# Designing a minibinder against a *Streptococcus* esterase: a walk through single swaps

One leucine on the target sits at the heart of this interface: in the starting model, four different binder residues touch it. It belongs to a helix of an esterase from *Streptococcus*, and the binder is a 63-residue minibinder that meets it mostly with its first helix.

Target, esterase (possibly one domain of the full protein): MRKTKKIHLIGDSLFARNEGYDKPAIETFLLKKDPQLIIYNSSVAGDATKDVLNRMSAILSVERCDQVIILIGTNDLALNKQVPLPEFQENLLKIIMSLKEKYPANQITFLSPSPVDEEKQHYRNNRLIENYAKIIMTVSQKEECHFVNLYQLFLEAANQTSLSQLLEGSLDDGLHFGSSGYSLLADMILEQL

Starting minibinder: MKLTPKEKKNKEILKEMGDVRVEAQNVSFKIIAKGIDPEKTKKEQKEYNSLMKEFKALKSKLQ

Computed backbone of the complex, before any changes:
């Protein structure tokens, strides 16, 4: 496969946040690594799976891309929002069925939520994240979509330094990472293209 | 890094809420494994509701 020219990002603050750049940081890092990439970003800070479902018509109206990449669940699992696992599973399935109206399964990739630095993040913990990642993995794979376990991959990358250093970002909240985390996230996305 | 007494208390409550939530998730996996069938999951749903009652009690202590 010589090139994937257009991608559509769907998610929450991890895809929407600028982190000091003049556009979403994930787009900055993706274009730095592949300047020919064309990126559509339908991500909204704070979104849970229900919010994505509620705006699915608008999402589907975006120009057809070569790949759709979904990063959602970080807010579903938060202690102040908490979407029960059966409802989370149902919402993911509905998202997939809607996307399949436009895309074959092999053009749809789900990313798990990334881990958090529990010294700084109090509304999420990694045990909660791991369980939601299992649901994303199970549903996406059963529906023949691609799955990337960011949770595990970030933990593996953290072996080189530390999770705290990997997740360091301007908010200092143990969740919204900066340049190191975005560089890794961009690499994981590019490997799917 | 200087936490006020209020912030220290909230951090402890959130930790307990997280532990209870994980336990509720363990019960949820059992429900999912049984196809989310109300007839087959009565015991698990009762256990889940009890854990979520505890969760709500903890949440009400947050300032």
């Amino acid at each position: 496969m010589r090139k994937t020219k257009k991608i559509h990002l769907i998610g929450d603050s991890l895809f929407a946040r600028n982190e000091g750049y003049d556009k979403p940081a994930i787009e900055t890092f993706l274009l730095k690594k592949d300047p020919q990439l064309i990126i559509y970003n339908s991500s909204v800070a704070g979104d849970a799976t229900k919010d994505v479902l509620n705006r699915m018509s608008a999402i589907l109206s975006v120009e057809r891309c070569d790949q759709v990449i979904i990063l959602i669940g970080t807010n579903d699992l938060a202690l102040n929002k908490q979407v029960p696992l059966p409802e989370f599973q149902e919402n993911l399935l509905k998202i997939i069925m809607s996307l399949k109206e436009k895309y074959p399964a092999n053009q749809i990739t789900f990313l798990s939520p990334s881990p958090v630095d529990e010294e700084k993040q109090h509304y999420r913990n990694n045990r909660l994240i791991e369980n939601y990642a299992k649901i994303i993995m199970t549903v996406s794979q059963k529906e023949e979509c691609h799955f990337v376990n960011l949770y595990q991959l970030f933990l593996e990358a953290a072996n080189q330094t530390s999770l705290s250093q990997l997740l360091e970002g301007s908010l200092d909240d143990g969740l919204h990472f900066g340049s190191s985390g975005y560089s890794l996230l961009a690499d994981m996305i590019l490997e799917q293209l | 890094m200087k936490l006020t007494p209020k912030e220290k208390k909230n951090k402890e409550i959130l930790k307990e809420m997280g532990d209870v939530r994980v336990e509720a998730q363990n019960v949820s996996f059992k429900i999912i494994a049984k196809g989310i069938d109300p007839e087959k999951t009565k015991k698990e749903q009762k256990e889940y509701n009890s854990l979520m009652k505890e969760f709500k009690a903890l949440k009400s202590k947050l300032q």

That leucine is Leu85 of the target. The binder's Gln25, Ser28, Phe29 and Ile32 all reach it, and Ile32 and Ile36 also touch the target's Pro86 next door. Further along helix 1, the binder's Arg21 and Val22 lie against the target's Leu128, while Lys11 and Leu14 meet the target's loop at His122 and Tyr123. Helix 2 contributes mainly Phe55, which sits against the target's Leu79 and Gln82.

The structures and the binding effects below all come from computation; nobody has measured them. Each candidate is compared with the running best, which at first is the starting design.

## Ile36Trp

This candidate swaps Ile36, in the loop after helix 1, for tryptophan. It is a much poorer predicted binder, so the starting design stays the running best. The original isoleucine touches the target's Pro86. With tryptophan, the model no longer settles on a trustworthy placement, so there are no new contacts to read. Tryptophan is much larger, and a likely reason is that this spot beside Pro86 has no room for the extra bulk.

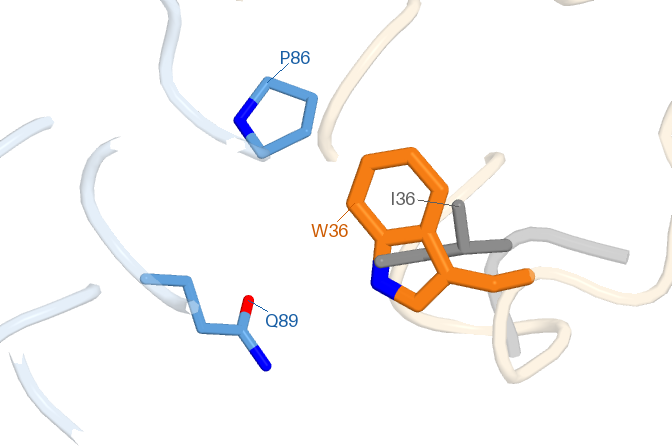
Close-up of Ile36Trp, with the old side chain in gray, the new one in orange, and the target's Pro86 and Gln89 in blue. Each close-up shows one of several predicted models, with close polar atoms joined by dashes; the text goes by what most predictions agree on, which may be fewer bonds.

## Lys59Met

Here Lys59, on helix 2 of the binder, becomes methionine. Predicted binding is reduced, and the swap is not kept. Neither the lysine nor the methionine has a lasting contact with the target. The swap trades a positive charge for a nonpolar side chain, but the contacts don't show why that should matter here.

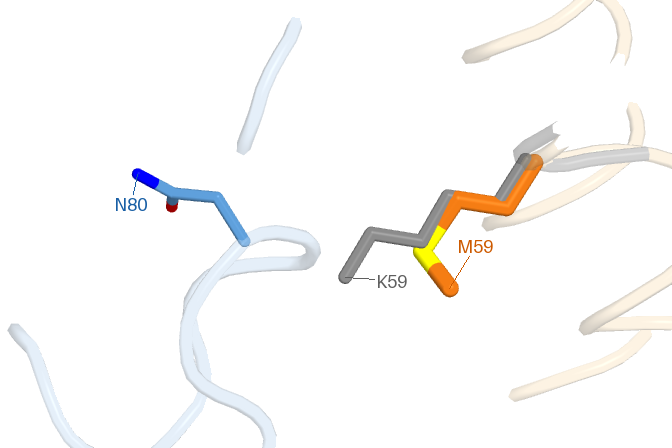
Close-up of Lys59Met, with the target's Asn80 drawn.

## Met52Glu

The next swap puts glutamate in place of Met52 on helix 2. It is computed to be strongly unfavorable, and the running best is unchanged. Met52 makes only a marginal contact with the target's Gln82, and the glutamate makes no steady one. Replacing a nonpolar side chain with a negatively charged one may suit this edge of the interface badly, though losing so slight a contact hardly accounts for so large a predicted drop.

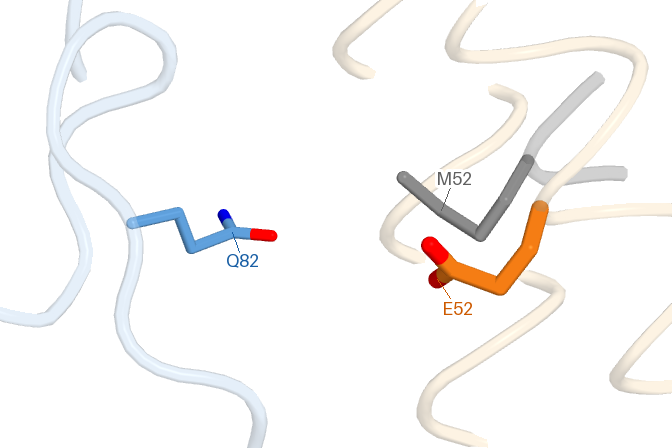
Close-up of Met52Glu, with the target's Gln82 drawn.

## Ile32Tyr

Ile32, on helix 1, is swapped for tyrosine. The result is a large predicted loss, and isoleucine stays. In the running best, Ile32 lies against the target's Leu85 and Pro86, two nonpolar side chains. The tyrosine version gives no dependable model of the complex. Tyrosine brings both a larger ring and a polar hydroxyl to a nonpolar spot, and either could be the problem.

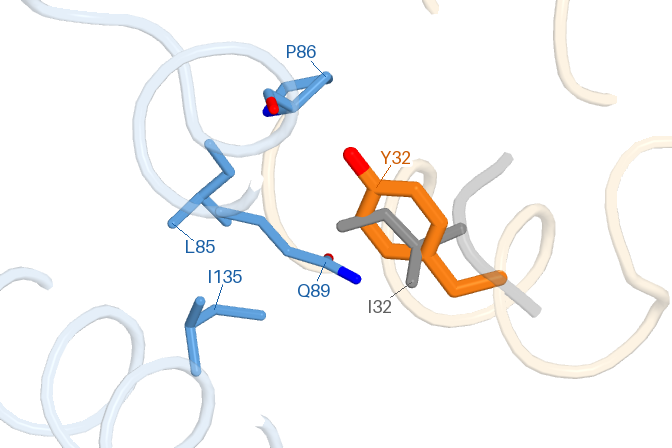
Close-up of Ile32Tyr, with the target's Leu85, Pro86, Gln89 and Ile135 drawn.

## Ile32Thr

The same position now takes threonine, a smaller side chain. This candidate, too, is predicted to bind far less well than the running best, which keeps its isoleucine. The contacts at stake are again those with the target's Leu85 and Pro86, and again the predicted pose can't be relied on. Size alone can't explain both results, since tyrosine is larger than isoleucine and threonine smaller. What they share is a hydroxyl, which is probably unwelcome against two nonpolar neighbors.

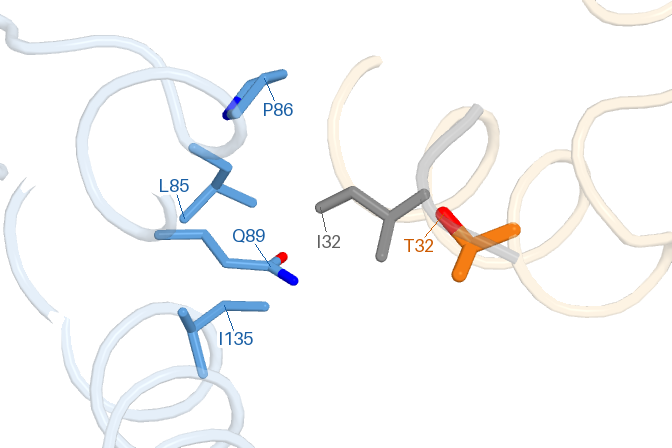
Close-up of Ile32Thr, with the target's Leu85, Pro86, Gln89 and Ile135 drawn.

## Ile32Ser

Serine at position 32 is smaller still and also carries a hydroxyl. The swap is predicted to diminish binding severely, and it is dropped. Ile32's place against the target's Leu85 and Pro86 is once more left without a reliable replacement in the model. The inference from threonine holds: a small polar side chain offers little to a nonpolar patch.

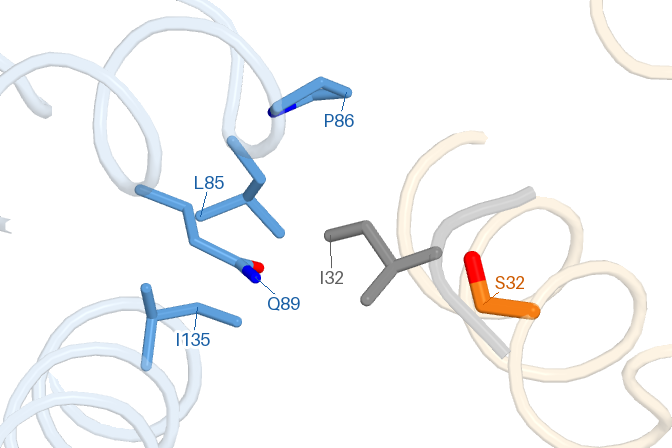
Close-up of Ile32Ser, with the target's Leu85, Pro86, Gln89 and Ile135 drawn.

## Leu14Lys

Leu14, near the start of the binding face of helix 1, is changed to lysine. This is a poorer predicted binder, though the drop is not among the large ones, and leucine is retained. Leu14 touches the target's His122 and Tyr123. The lysine keeps its contact with Tyr123 and adds a hydrogen bond to it, but loses His122. The new hydrogen bond evidently doesn't make up for the change in the model, perhaps because a charged side chain is less at home than leucine in this contact.

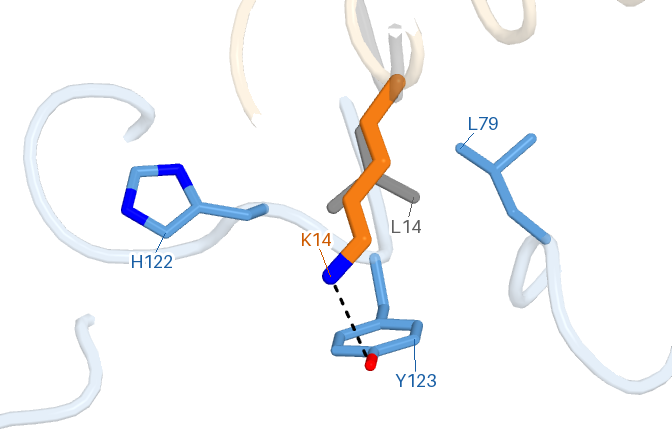
Close-up of Leu14Lys, with the target's Leu79, His122 and Tyr123 drawn.

## Lys11Met

One turn earlier on helix 1, Lys11 becomes methionine. Predicted binding is essentially unchanged, and the running best stays as it is. Both side chains rest against the target's His122. Lysine and methionine are both long and flexible, which may be why either can serve here; the lysine's charge doesn't appear to be essential.

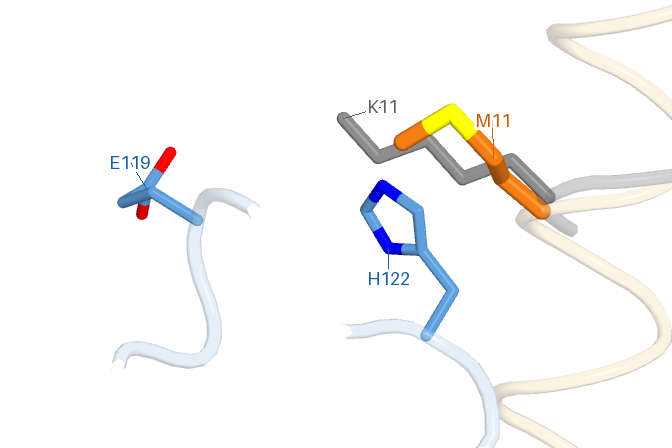
Close-up of Lys11Met, with the target's Glu119 and His122 drawn.

## Tyr48Leu

On helix 2, Tyr48 is swapped for leucine. The model computes a steep loss, and the tyrosine is kept. Tyr48 only grazes the target's Pro84, yet with leucine the predicted complex becomes uncertain. Leucine lacks the aromatic ring and the hydroxyl, but the slight contact with Pro84 doesn't explain an effect of this size.

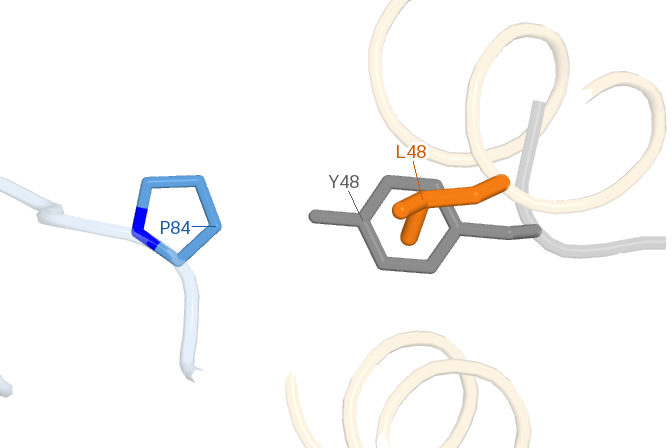
Close-up of Tyr48Leu, with the target's Pro84 drawn.

## Phe29Leu

Phe29, in the middle of the helix 1 interface, is replaced by leucine. Predicted binding is improved, and this candidate becomes the running best. The phenylalanine touches the target's Leu85, Asn131, Lys134 and Ile135. The leucine keeps the two nonpolar partners, Leu85 and Ile135, and gives up the other two.

Nearby contacts shift as well. The binder's Gln25 now forms a hydrogen bond to the backbone of Leu85, and its Asn26 forms one to the target's Asn131, while Leu14 lets go of His122. A plausible reading is that the smaller side chain still satisfies the nonpolar contacts while leaving its neighbors freer to make polar ones.

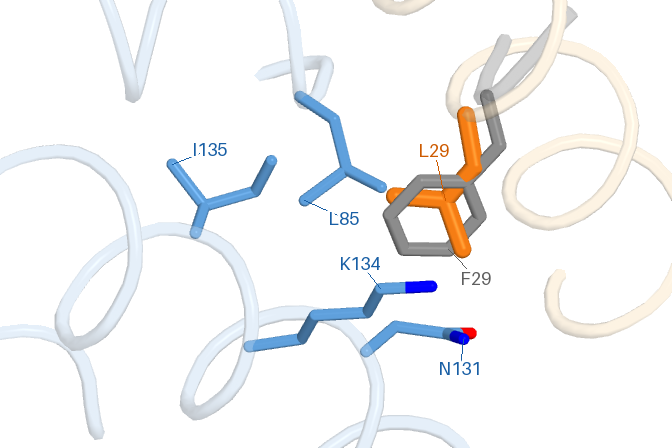
Close-up of Phe29Leu, with the target's Leu85, Asn131, Lys134 and Ile135 drawn.

## Glu44Asp

Working from the Phe29Leu design, this candidate shortens Glu44 on helix 2 to aspartate. It is predicted to bind less well, so Glu44 stays. Neither side chain has a steady contact with the target, and the charge is the same. The visible difference lies elsewhere: Gln25 loses its hydrogen bond to the backbone of the target's Leu85. That fits the predicted loss, but the contacts don't show how a swap at position 44 would cause it.

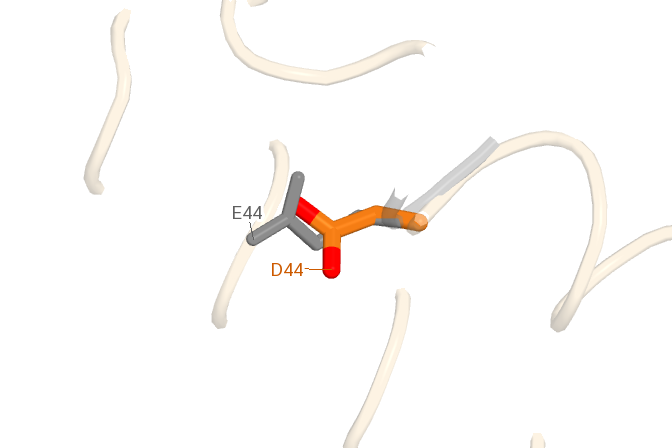
Close-up of Glu44Asp, with no target residue near enough to be drawn.

## Gln25Arg

Gln25, on helix 1, becomes arginine. The swap is computed to be highly unfavorable, and glutamine remains. In the running best, Gln25 lies against the target's Leu85 and hydrogen-bonds to its backbone. The arginine version yields no pose worth trusting. Arginine is longer and positively charged, and the likeliest trouble is fitting that larger side chain into a close contact.

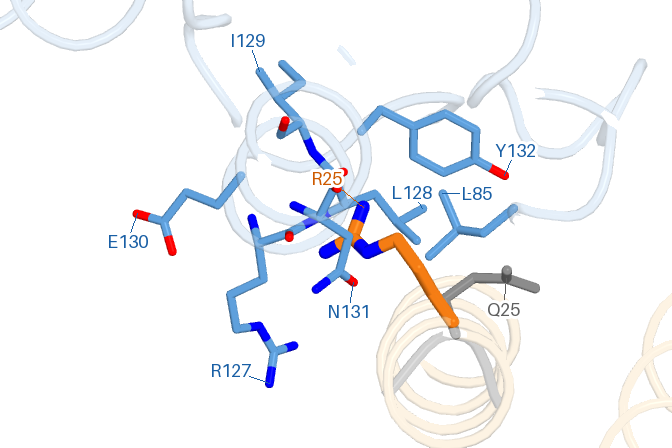
Close-up of Gln25Arg, with the variant laid onto the earlier design's pose and the target's Leu85, Arg127, Leu128, Ile129, Glu130, Asn131 and Tyr132 drawn.

## Phe55Ile

Phe55 is helix 2's main contact residue, and here it is swapped for isoleucine. The outcome is a large predicted loss, and phenylalanine is kept. Phe55 sits against the target's Leu79 and Gln82; with isoleucine, the model loses confidence in how the two proteins meet. Isoleucine is nonpolar too, so the likely shortfall is the size or the flat aromatic ring of phenylalanine.

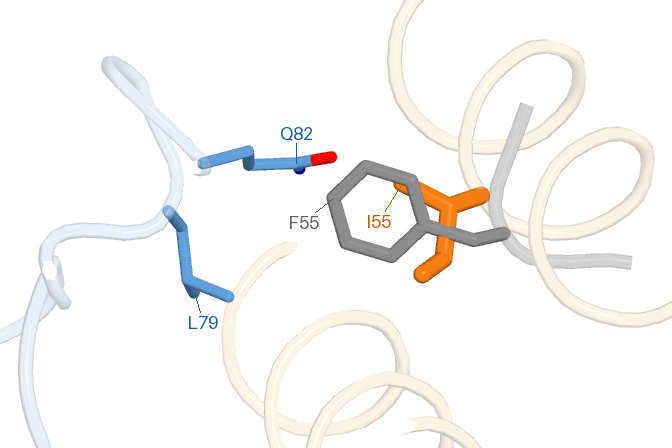
Close-up of Phe55Ile, with the target's Leu79 and Gln82 drawn.

## Lys43Ala

This swap trims Lys43, on helix 2, to alanine. It has no real effect on predicted binding, and the running best is left alone. Neither side chain has a steady target contact. Gln25 does pick up a contact with the target's Asn131, but that brings no predicted benefit. Removing a long charged side chain appears to cost little where it isn't touching the target.

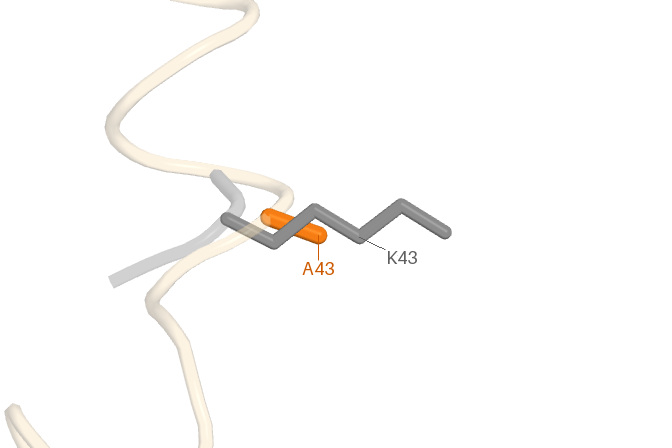
Close-up of Lys43Ala, with no target residue near enough to be drawn.

## Gln25Ser

Position 25 comes up again, this time with serine in place of glutamine. The candidate is a better predicted binder and becomes the running best, now carrying both Phe29Leu and Gln25Ser. Serine still touches the target's Leu85. It gives up glutamine's hydrogen bond to the Leu85 backbone and makes one to the side of the target at Asn131 instead.

The neighbors gain too: the binder's Arg21 forms a hydrogen bond to the target's Tyr132, and Leu29 now touches Asn131. The shorter side chain may simply let the helix sit better here, which would also fit the poor showing of the much larger arginine.

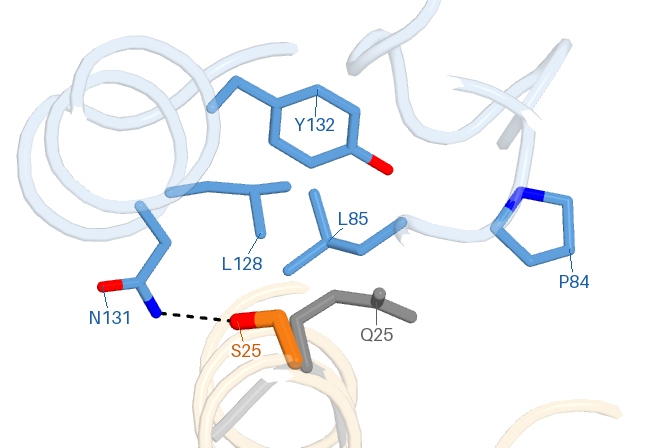
Close-up of Gln25Ser, with the target's Pro84, Leu85, Leu128, Asn131 and Tyr132 drawn.

## The overall best

The best design is the start plus Phe29Leu and Gln25Ser. It is predicted to bind far better than the starting design, and its modelled interface is confident.

Final minibinder: MKLTPKEKKNKEILKEMGDVRVEASNVSLKIIAKGIDPEKTKKEQKEYNSLMKEFKALKSKLQ

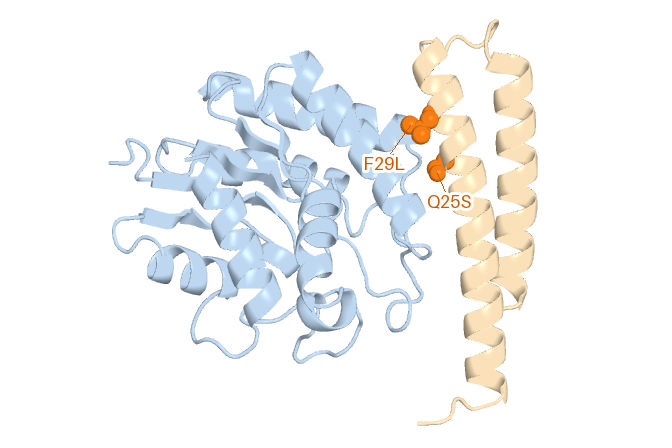
The whole final complex, with the target in pale blue, the binder in pale orange, and the side chains that differ from the start shown as orange spheres.

## What this target wants from a binder

The predictions favor a first helix that lays modest nonpolar side chains along the target's Leu85, Pro86 and Ile135. Position 32 is the clearest case: isoleucine is favored, and tyrosine, threonine and serine all fare much worse. Other purely nonpolar side chains remain untried there. At position 29, leucine is favored over phenylalanine. At position 36, isoleucine is favored over bulky tryptophan.

Beside that nonpolar strip, small polar groups have a place. At position 25, serine is favored over glutamine, and arginine is best avoided. In the final model, Ser25 and Asn26 both hydrogen-bond to the target's Asn131, while Arg21 does so to Gln82 and Tyr132, though neither Asn26 nor Arg21 was itself varied.

Toward the target's His122 and Tyr123, leucine is favored over lysine at position 14, even though the lysine gains a hydrogen bond. Position 11 is more forgiving, taking lysine or methionine equally well.

On helix 2, phenylalanine at position 55 is worth keeping against Leu79 and Gln82, since isoleucine is no substitute in the model. Tyr48 and Met52 also look worth keeping, although their slight contacts don't explain why. Away from the interface, Lys43 tolerates alanine, but the predicted losses at Glu44 and Lys59 warn against assuming that a residue without target contacts is free to change.